Target, methionine--tRNA ligase from a candidate division WWE3 bacterium: MTPITKQKPEIDFEDFSKVEIRVGEIIECDYLEGSEKILKLKVDFGDLGLRQILSGIAKHYSPQELLKKKTLFVLNIKPRKILGYESQGMLFAADNQEGRPVFVVPEQNLHNGAEMI

Starting design, a 67-residue helical minibinder: QDLEYEMRRFLDLFSDIIDEEFMQEMMRSARQIRAERPGLSIIEIEEIVLERFNARIRAAWRRRRAQ

The two are predicted to dock like this:
Amino acid sequence: MTPITKQKPEIDFEDFSKVEIRVGEIIECDYLEGSEKILKLKVDFGDLGLRQILSGIAKHYSPQELLKKKTLFVLNIKPRKILGYESQGMLFAADNQEGRPVFVVPEQNLHNGAEMI
Amino acid sequence: QDLEYEMRRFLDLFSDIIDEEFMQEMMRSARQIRAERPGLSIIEIEEIVLERFNARIRAAWRRRRAQ
């Protein structure tokens, strides 16, 4: 029996417009020391600068696969500390039917820091 | 909304560092926090649990590195 997906409640456009989503380029990627599940990313957002972002995708992706990848991130999520490392954003991904996270990427090349509208 | 589901998903980030018994202890703490402070969001509960268990998670992490 397939699980039924629960839909989230409706929101106003004003609520959605509060979320800052931008293109970032992964310029450094390493395993978080001592973890097999968490990658530590340094992400270039152009004029907005560099950010460290932690993501739990190491089971599915090697650091080398992610270098120079341009993908989408949420920037204005509250910073979080995991094992003493700060994370200042959230990688945008959706799980496929096999549970592998799949990135959401620009259809065409965009500059670092380009904002989703 | 579902504390059990969301908290377990969050704690899975540490599943290569801490064992299931430890994860269940953290889950029990999360349930207690929800019961005592029902107005907290799941994210806020996650932060409180992480703070309470920080030293133990870091100790487990150090032991793993030594192996």

The site on the target comprised the loop from L32 to I38, the stretch from I77 to Y85, and G56 and D95, a mix of charged and hydrophobic residues. Nothing was measured: structures were computed, and each effect was judged from a prediction model's rating of the interface. The starting design, which had no reliable pose on the target, served as the current lead. All mutations were in the binder.

Trial 1 changed D to N at position 12 and E to I at position 46, neither of which had assignable contacts. The pair was predicted to be damaging. With the two negative charges removed, the binder still lacked a dependable pose, so no structural reason could be given.

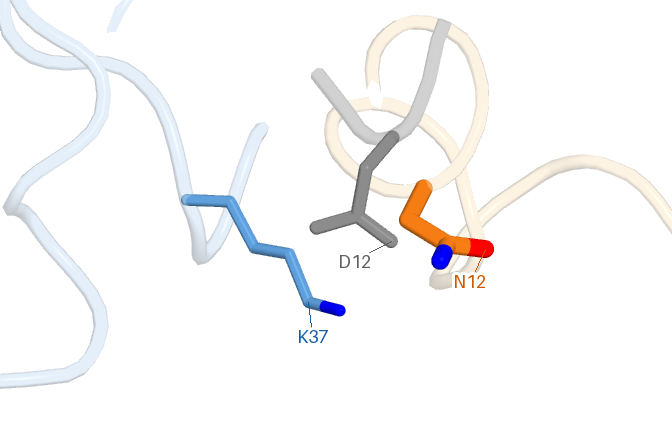
D to N at position 12 near target K37, with the old side chain gray, the new one orange and target residues blue. Dashes in these pictures mark polar contacts in a single prediction; the text goes by what most predictions agree on, which may be fewer bonds.

Trial 2 combined F to L at position 10, D to H at position 12, L to F at position 13 and R to P at position 58. What the old residues touched was unknown. The set was predicted to be damaging, and placement stayed uncertain. Proline may have disturbed helix 3, but its effect was not isolated.

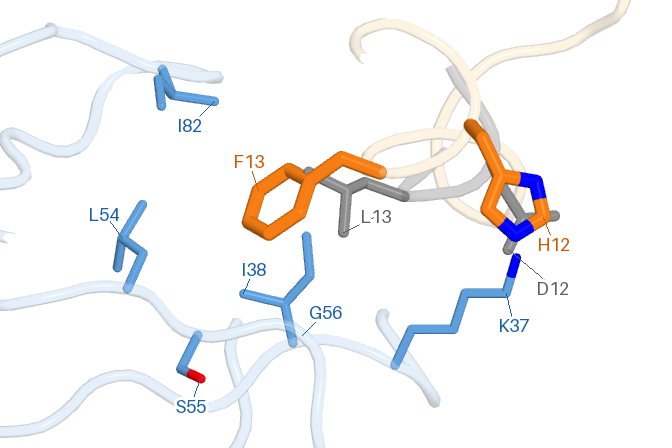
L to F at position 13 and D to H at position 12, with target K37, I38, G56 and I82.

Trial 3 made S to F at position 15, D to K at position 16, E to D at position 47 and I to M at position 57, all without known partners. These loop and helix 3 mutations were predicted to be damaging. No trustworthy contacts emerged to explain why.

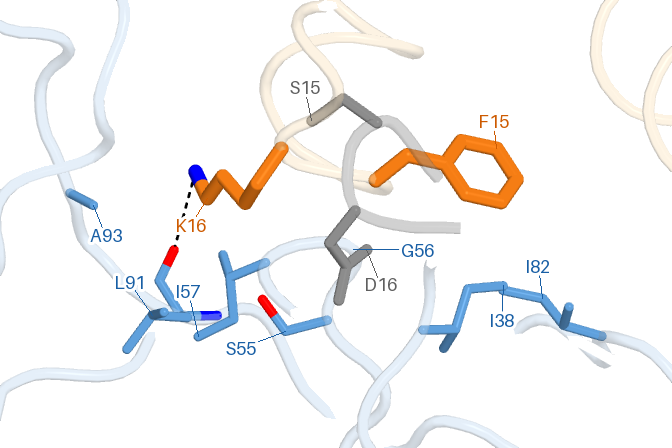
D to K at position 16 and S to F at position 15, the old binder laid onto the new pose, near target I38, G56 and I82.

Trial 4 paired L to V at position 13 with D to Q at position 16, again with no established contacts. The prediction was damaging. The pose remained unresolved, leaving the cause open and the starting design as the current lead.

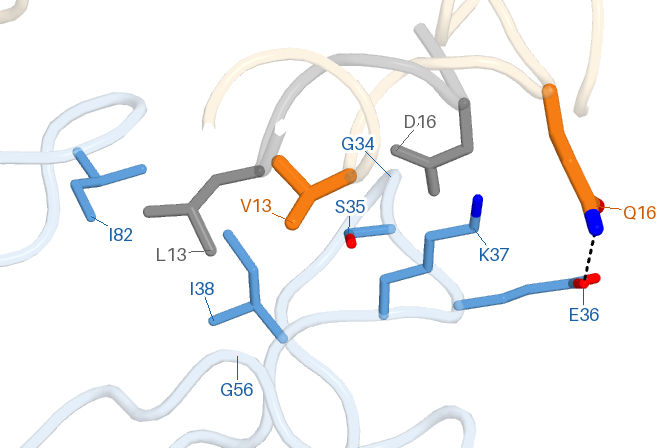
L to V at position 13 and D to Q at position 16, with target G34 through I38, G56 and I82.

Trial 5 changed W to H at position 61 in helix 3, where the tryptophan had no defined partner. This was predicted to be advantageous and became the current lead. The binder now took a credible pose, with H61 hydrogen bonding to the backbone of target E33 and resting against target G34 and L83. A ring smaller than tryptophan's may fit more easily between these two target segments.

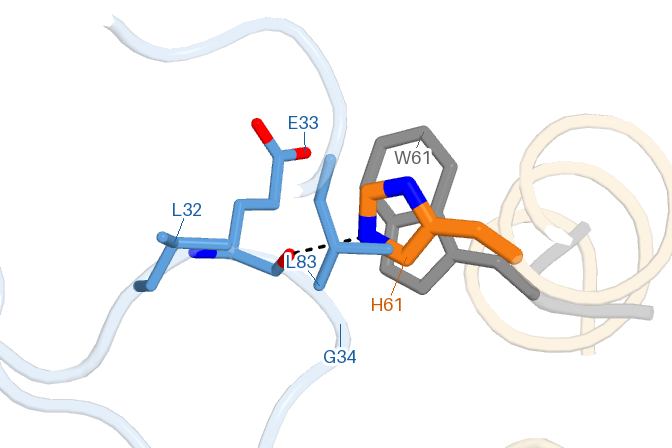
W to H at position 61, with target L32, E33, G34 and L83.

Trial 6 made I to W at position 43 and R to K at position 65, both in helix 3. Binder I43 had only grazed target R80, while R65 had lain against target E33 in a salt bridge. The pair was predicted to be strongly advantageous and was carried forward. Binder W43 packed against target I77 and R80 and made a backbone hydrogen bond to R80, and binder E47 also gained packing there. Binder K65 touched target E33 and G34 without the salt bridge. The broad indole plausibly suited the isoleucine and the long arginine side chain, although neither mutation was tested alone.

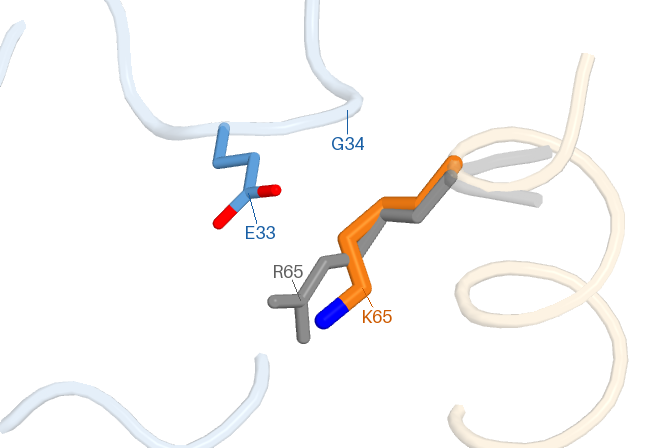
R to K at position 65, with target E33 and G34.

Trial 7 changed H to Y at position 61. The histidine had hydrogen bonded to the target E33 backbone and touched target G34 and L83. The mutation was predicted to be damaging and was set aside. Tyrosine kept those contacts and added packing with target E33 and Y85, but binder R64 lost its packing with target E36, as did binder K65 with target G34. This mix of gains and losses gave no clear explanation.

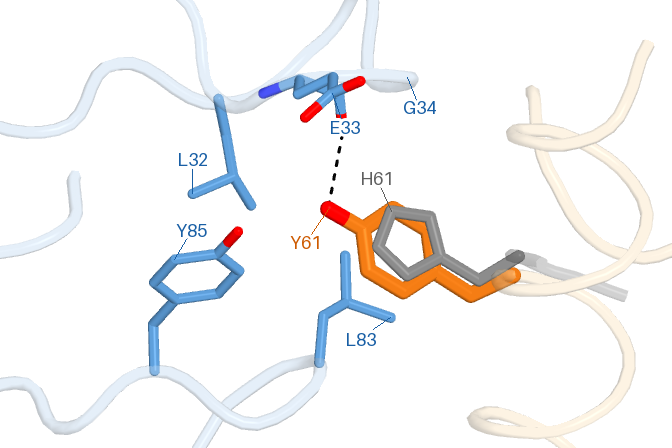
H to Y at position 61, with target L32, E33, G34, L83 and Y85.

Trial 8 made D to G at position 16 and E to S at position 46. Binder D16 had touched target E36 and K37 and hydrogen bonded to the E36 backbone, despite their like charges. Binder E46 had formed a salt bridge with target R80. Together the mutations were predicted to be damaging. G16 made no lasting contact, and S46 hydrogen bonded to R80. Binder I17 gained contact with target S35, but binder S15 lost its hydrogen bond to target K37, and binder R64 lost its bond to the target G34 backbone and its packing with E36. Glycine may have loosened the binder's loop.

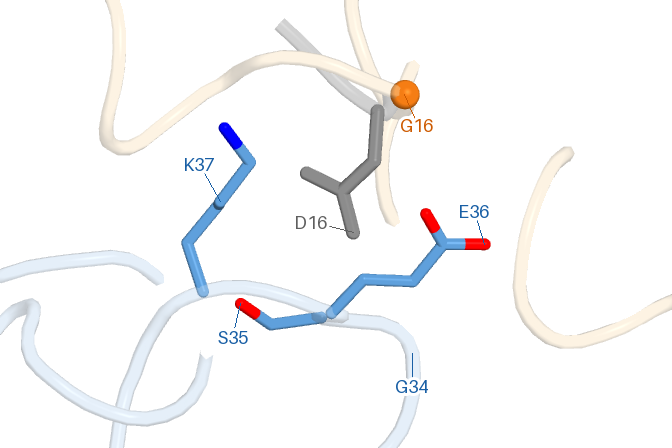
D to G at position 16, with target G34, S35, E36 and K37.

Trial 9 changed F to M at position 10 and L to V at position 13, helix 1 residues that had rested on target R80 and I38, respectively. The result was predicted to be severely damaging. V13 still reached I38, but M10 only brushed R80. Losing a flat ring against the arginine was a plausible cause, though the shorter valine may have contributed.

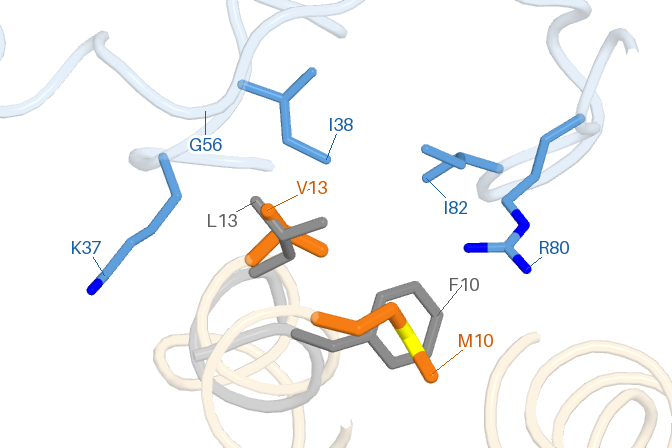
L to V at position 13 and F to M at position 10, with target I38, R80 and I82.

Trial 10 combined F to D at position 10, S to W at position 15, E to K at position 47 and H to L at position 61. Binder F10 and E47 had contacted target R80, the latter with a salt bridge. Binder S15 had hydrogen bonded to target K37, and H61 to the target E33 backbone. This set was predicted to be highly damaging, and no reliable pose survived. It stripped out several polar partners and put a positive charge where R80 had met a negative one, any of which could have mattered.

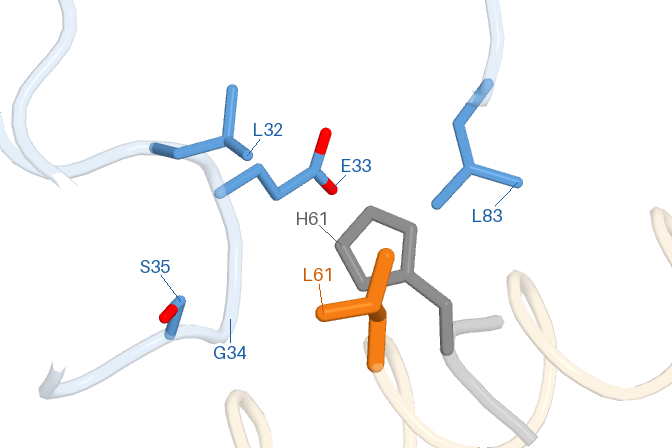
H to L at position 61, with target L32 through S35 and L83.

Trial 11 made R to M at position 58 and H to Y at position 61. Both old residues had leaned on target L83, with H61 also engaging target E33 and G34. Predicted to be advantageous, the pair entered the current lead. M58 stayed on L83, while Y61 touched target L32, E33, G34 and L83 and kept the backbone hydrogen bond. Binder R64 and K65 lost the same packing as in trial 7, so those losses alone did not decide the outcome. The two variants differed only at position 58, which credited methionine in the presence of Y61. An uncharged, hydrophobic side chain probably suited L83 better than arginine did.

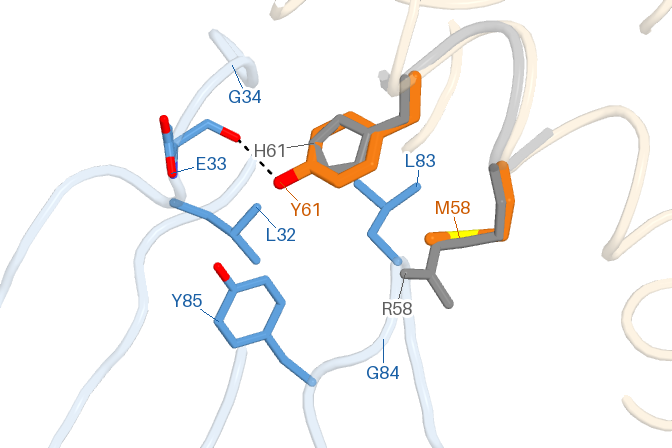
H to Y at position 61 and R to M at position 58, with target L32 through G34 and L83 through Y85.

Trial 12 changed R to F at position 9, L to Y at position 13, I to R at position 57 and K to R at position 65. Binder R9 had formed a salt bridge with target D95, and the others had touched target I38, L83 (faintly) and E33, respectively. The combination was predicted to be severely damaging. The binder could no longer be placed with confidence. The missing salt bridge, crowding at I38 and a charge beside L83 were all possible causes.

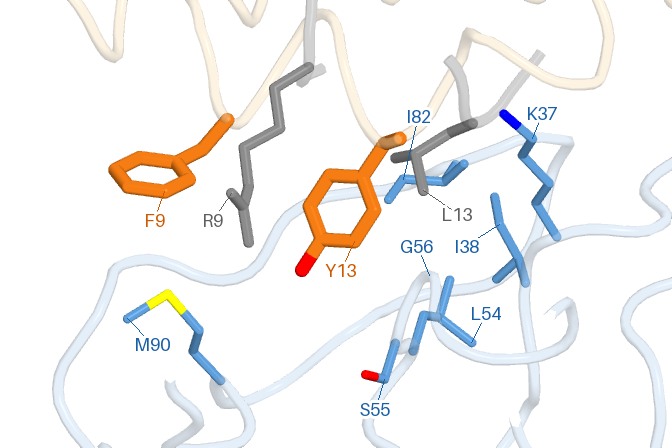
L to Y at position 13 and R to F at position 9, with target K37, I38, I82 and M90.

Trial 13 made L to V at position 13, W to D at position 43, E to Y at position 47 and K to R at position 65. Binder L13 had met target I38, K65 had met target E33, and W43 and E47 had both held target R80. A strongly damaging effect was predicted, and the pose became uncertain. Removing both an aromatic surface and a charge partner from R80 was a likely, though unisolated, reason.

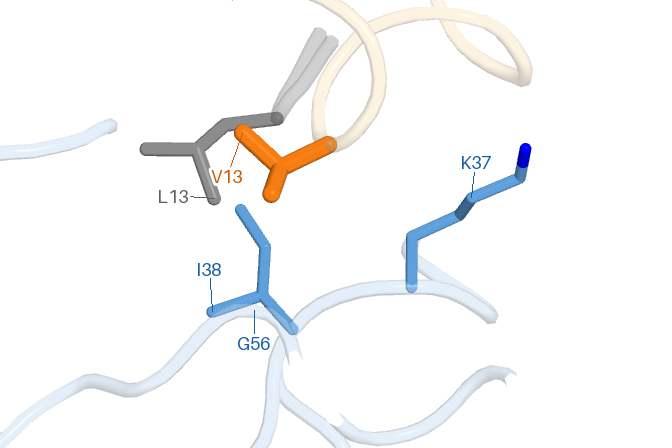
L to V at position 13, with target K37, I38 and G56.

Trial 14 paired F to V at position 10 with R to E at position 64. Binder F10 had lain against target R80, while R64 had hydrogen bonded to the target G34 backbone and formed a salt bridge with target E36. The two were predicted to be very damaging. V10 scarcely reached R80, E64 had no stable contact, and binder R9 lost its salt bridge to target D95. Valine was probably too short, and E36 may have repelled the new glutamate.

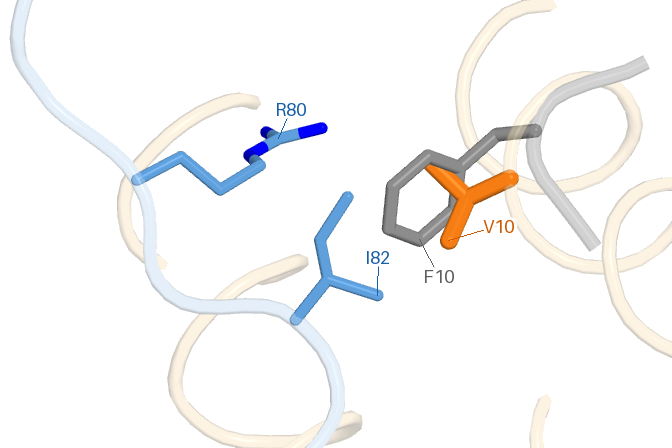
F to V at position 10, with target R80 and I82.

Trial 15 changed W to D at position 43 and Y to D at position 61. The tryptophan had covered target I77 and R80, and the tyrosine target L32 through G34 and L83. The mutations were predicted to be severely damaging and left no dependable pose. Small, charged aspartates presumably could not replace the packing of the two rings, and one may also have been repelled by target E33.

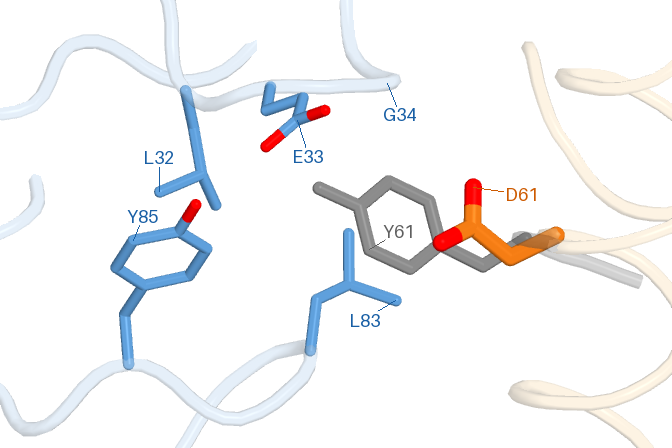
Y to D at position 61, with target L32, E33, G34, L83 and Y85.

Trial 16 combined E to D at position 44, E to Q at position 46, I to L at position 57 and R to K at position 64. Binder E44 had lacked a steady partner, and I57 had only skimmed target L83. Binder E46 and R64 had formed salt bridges with target R80 and E36, respectively. The set was predicted to be advantageous and became the current lead. L57 now packed against L83, and binder Y61 gained contact with target Y85. Both salt bridges were gone, but Q46 touched and hydrogen bonded to R80, and K64 kept the hydrogen bond to the target G34 backbone. D44 made no steady contact. Better packing around L83 may have outweighed the lost charge pairs, though no single mutation could be credited.

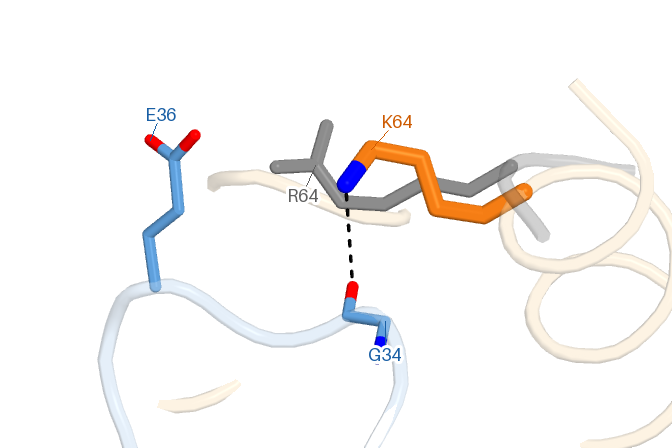
R to K at position 64, with target G34 and E36.

The best design overall was that of trial 16, built up through trials 5, 6 and 11. Its interface was modelled with confidence, and its mutations together were predicted to be strongly advantageous over the start.

Final design: QDLEYEMRRFLDLFSDIIDEEFMQEMMRSARQIRAERPGLSIWDIQEIVLERFNARLMAAYRRKKAQ

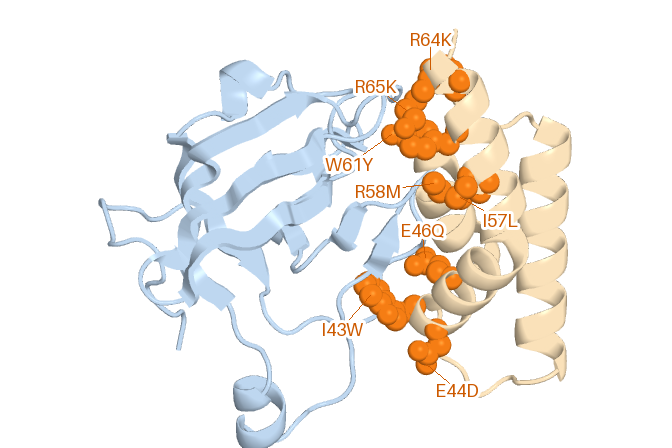
The whole final complex, with the target pale blue, the binder pale orange and side chains that differ from the start as orange spheres.

The predictions favored a binder that surrounded target R80 with aromatic rings at positions 10 and 43, a leucine at 50, a hydrogen-bonding glutamine at 46 and an acid at 47. They also favored hydrophobic cover for target I82 and L83, supplied by binder F10, F14, I17, L57 and M58. Position 61 suited a ring able to hydrogen bond to the target E33 backbone, either histidine or, alongside M58, tyrosine. Polar contacts completed the modelled interface: binder R9 with target D95, binder D12 and S15 with target K37, and binder D16 and K64 with the target backbone at E36 and G34.

What the predictions disfavored was inferred from combined mutations, so it was less certain for any one position. They argued against replacing the rings at binder positions 10, 43 and 61 with nonaromatic side chains, substituting the leucine at 13, removing the charges at 9 and 47, putting glycine at 16, or placing an acid at 64 beside target E36.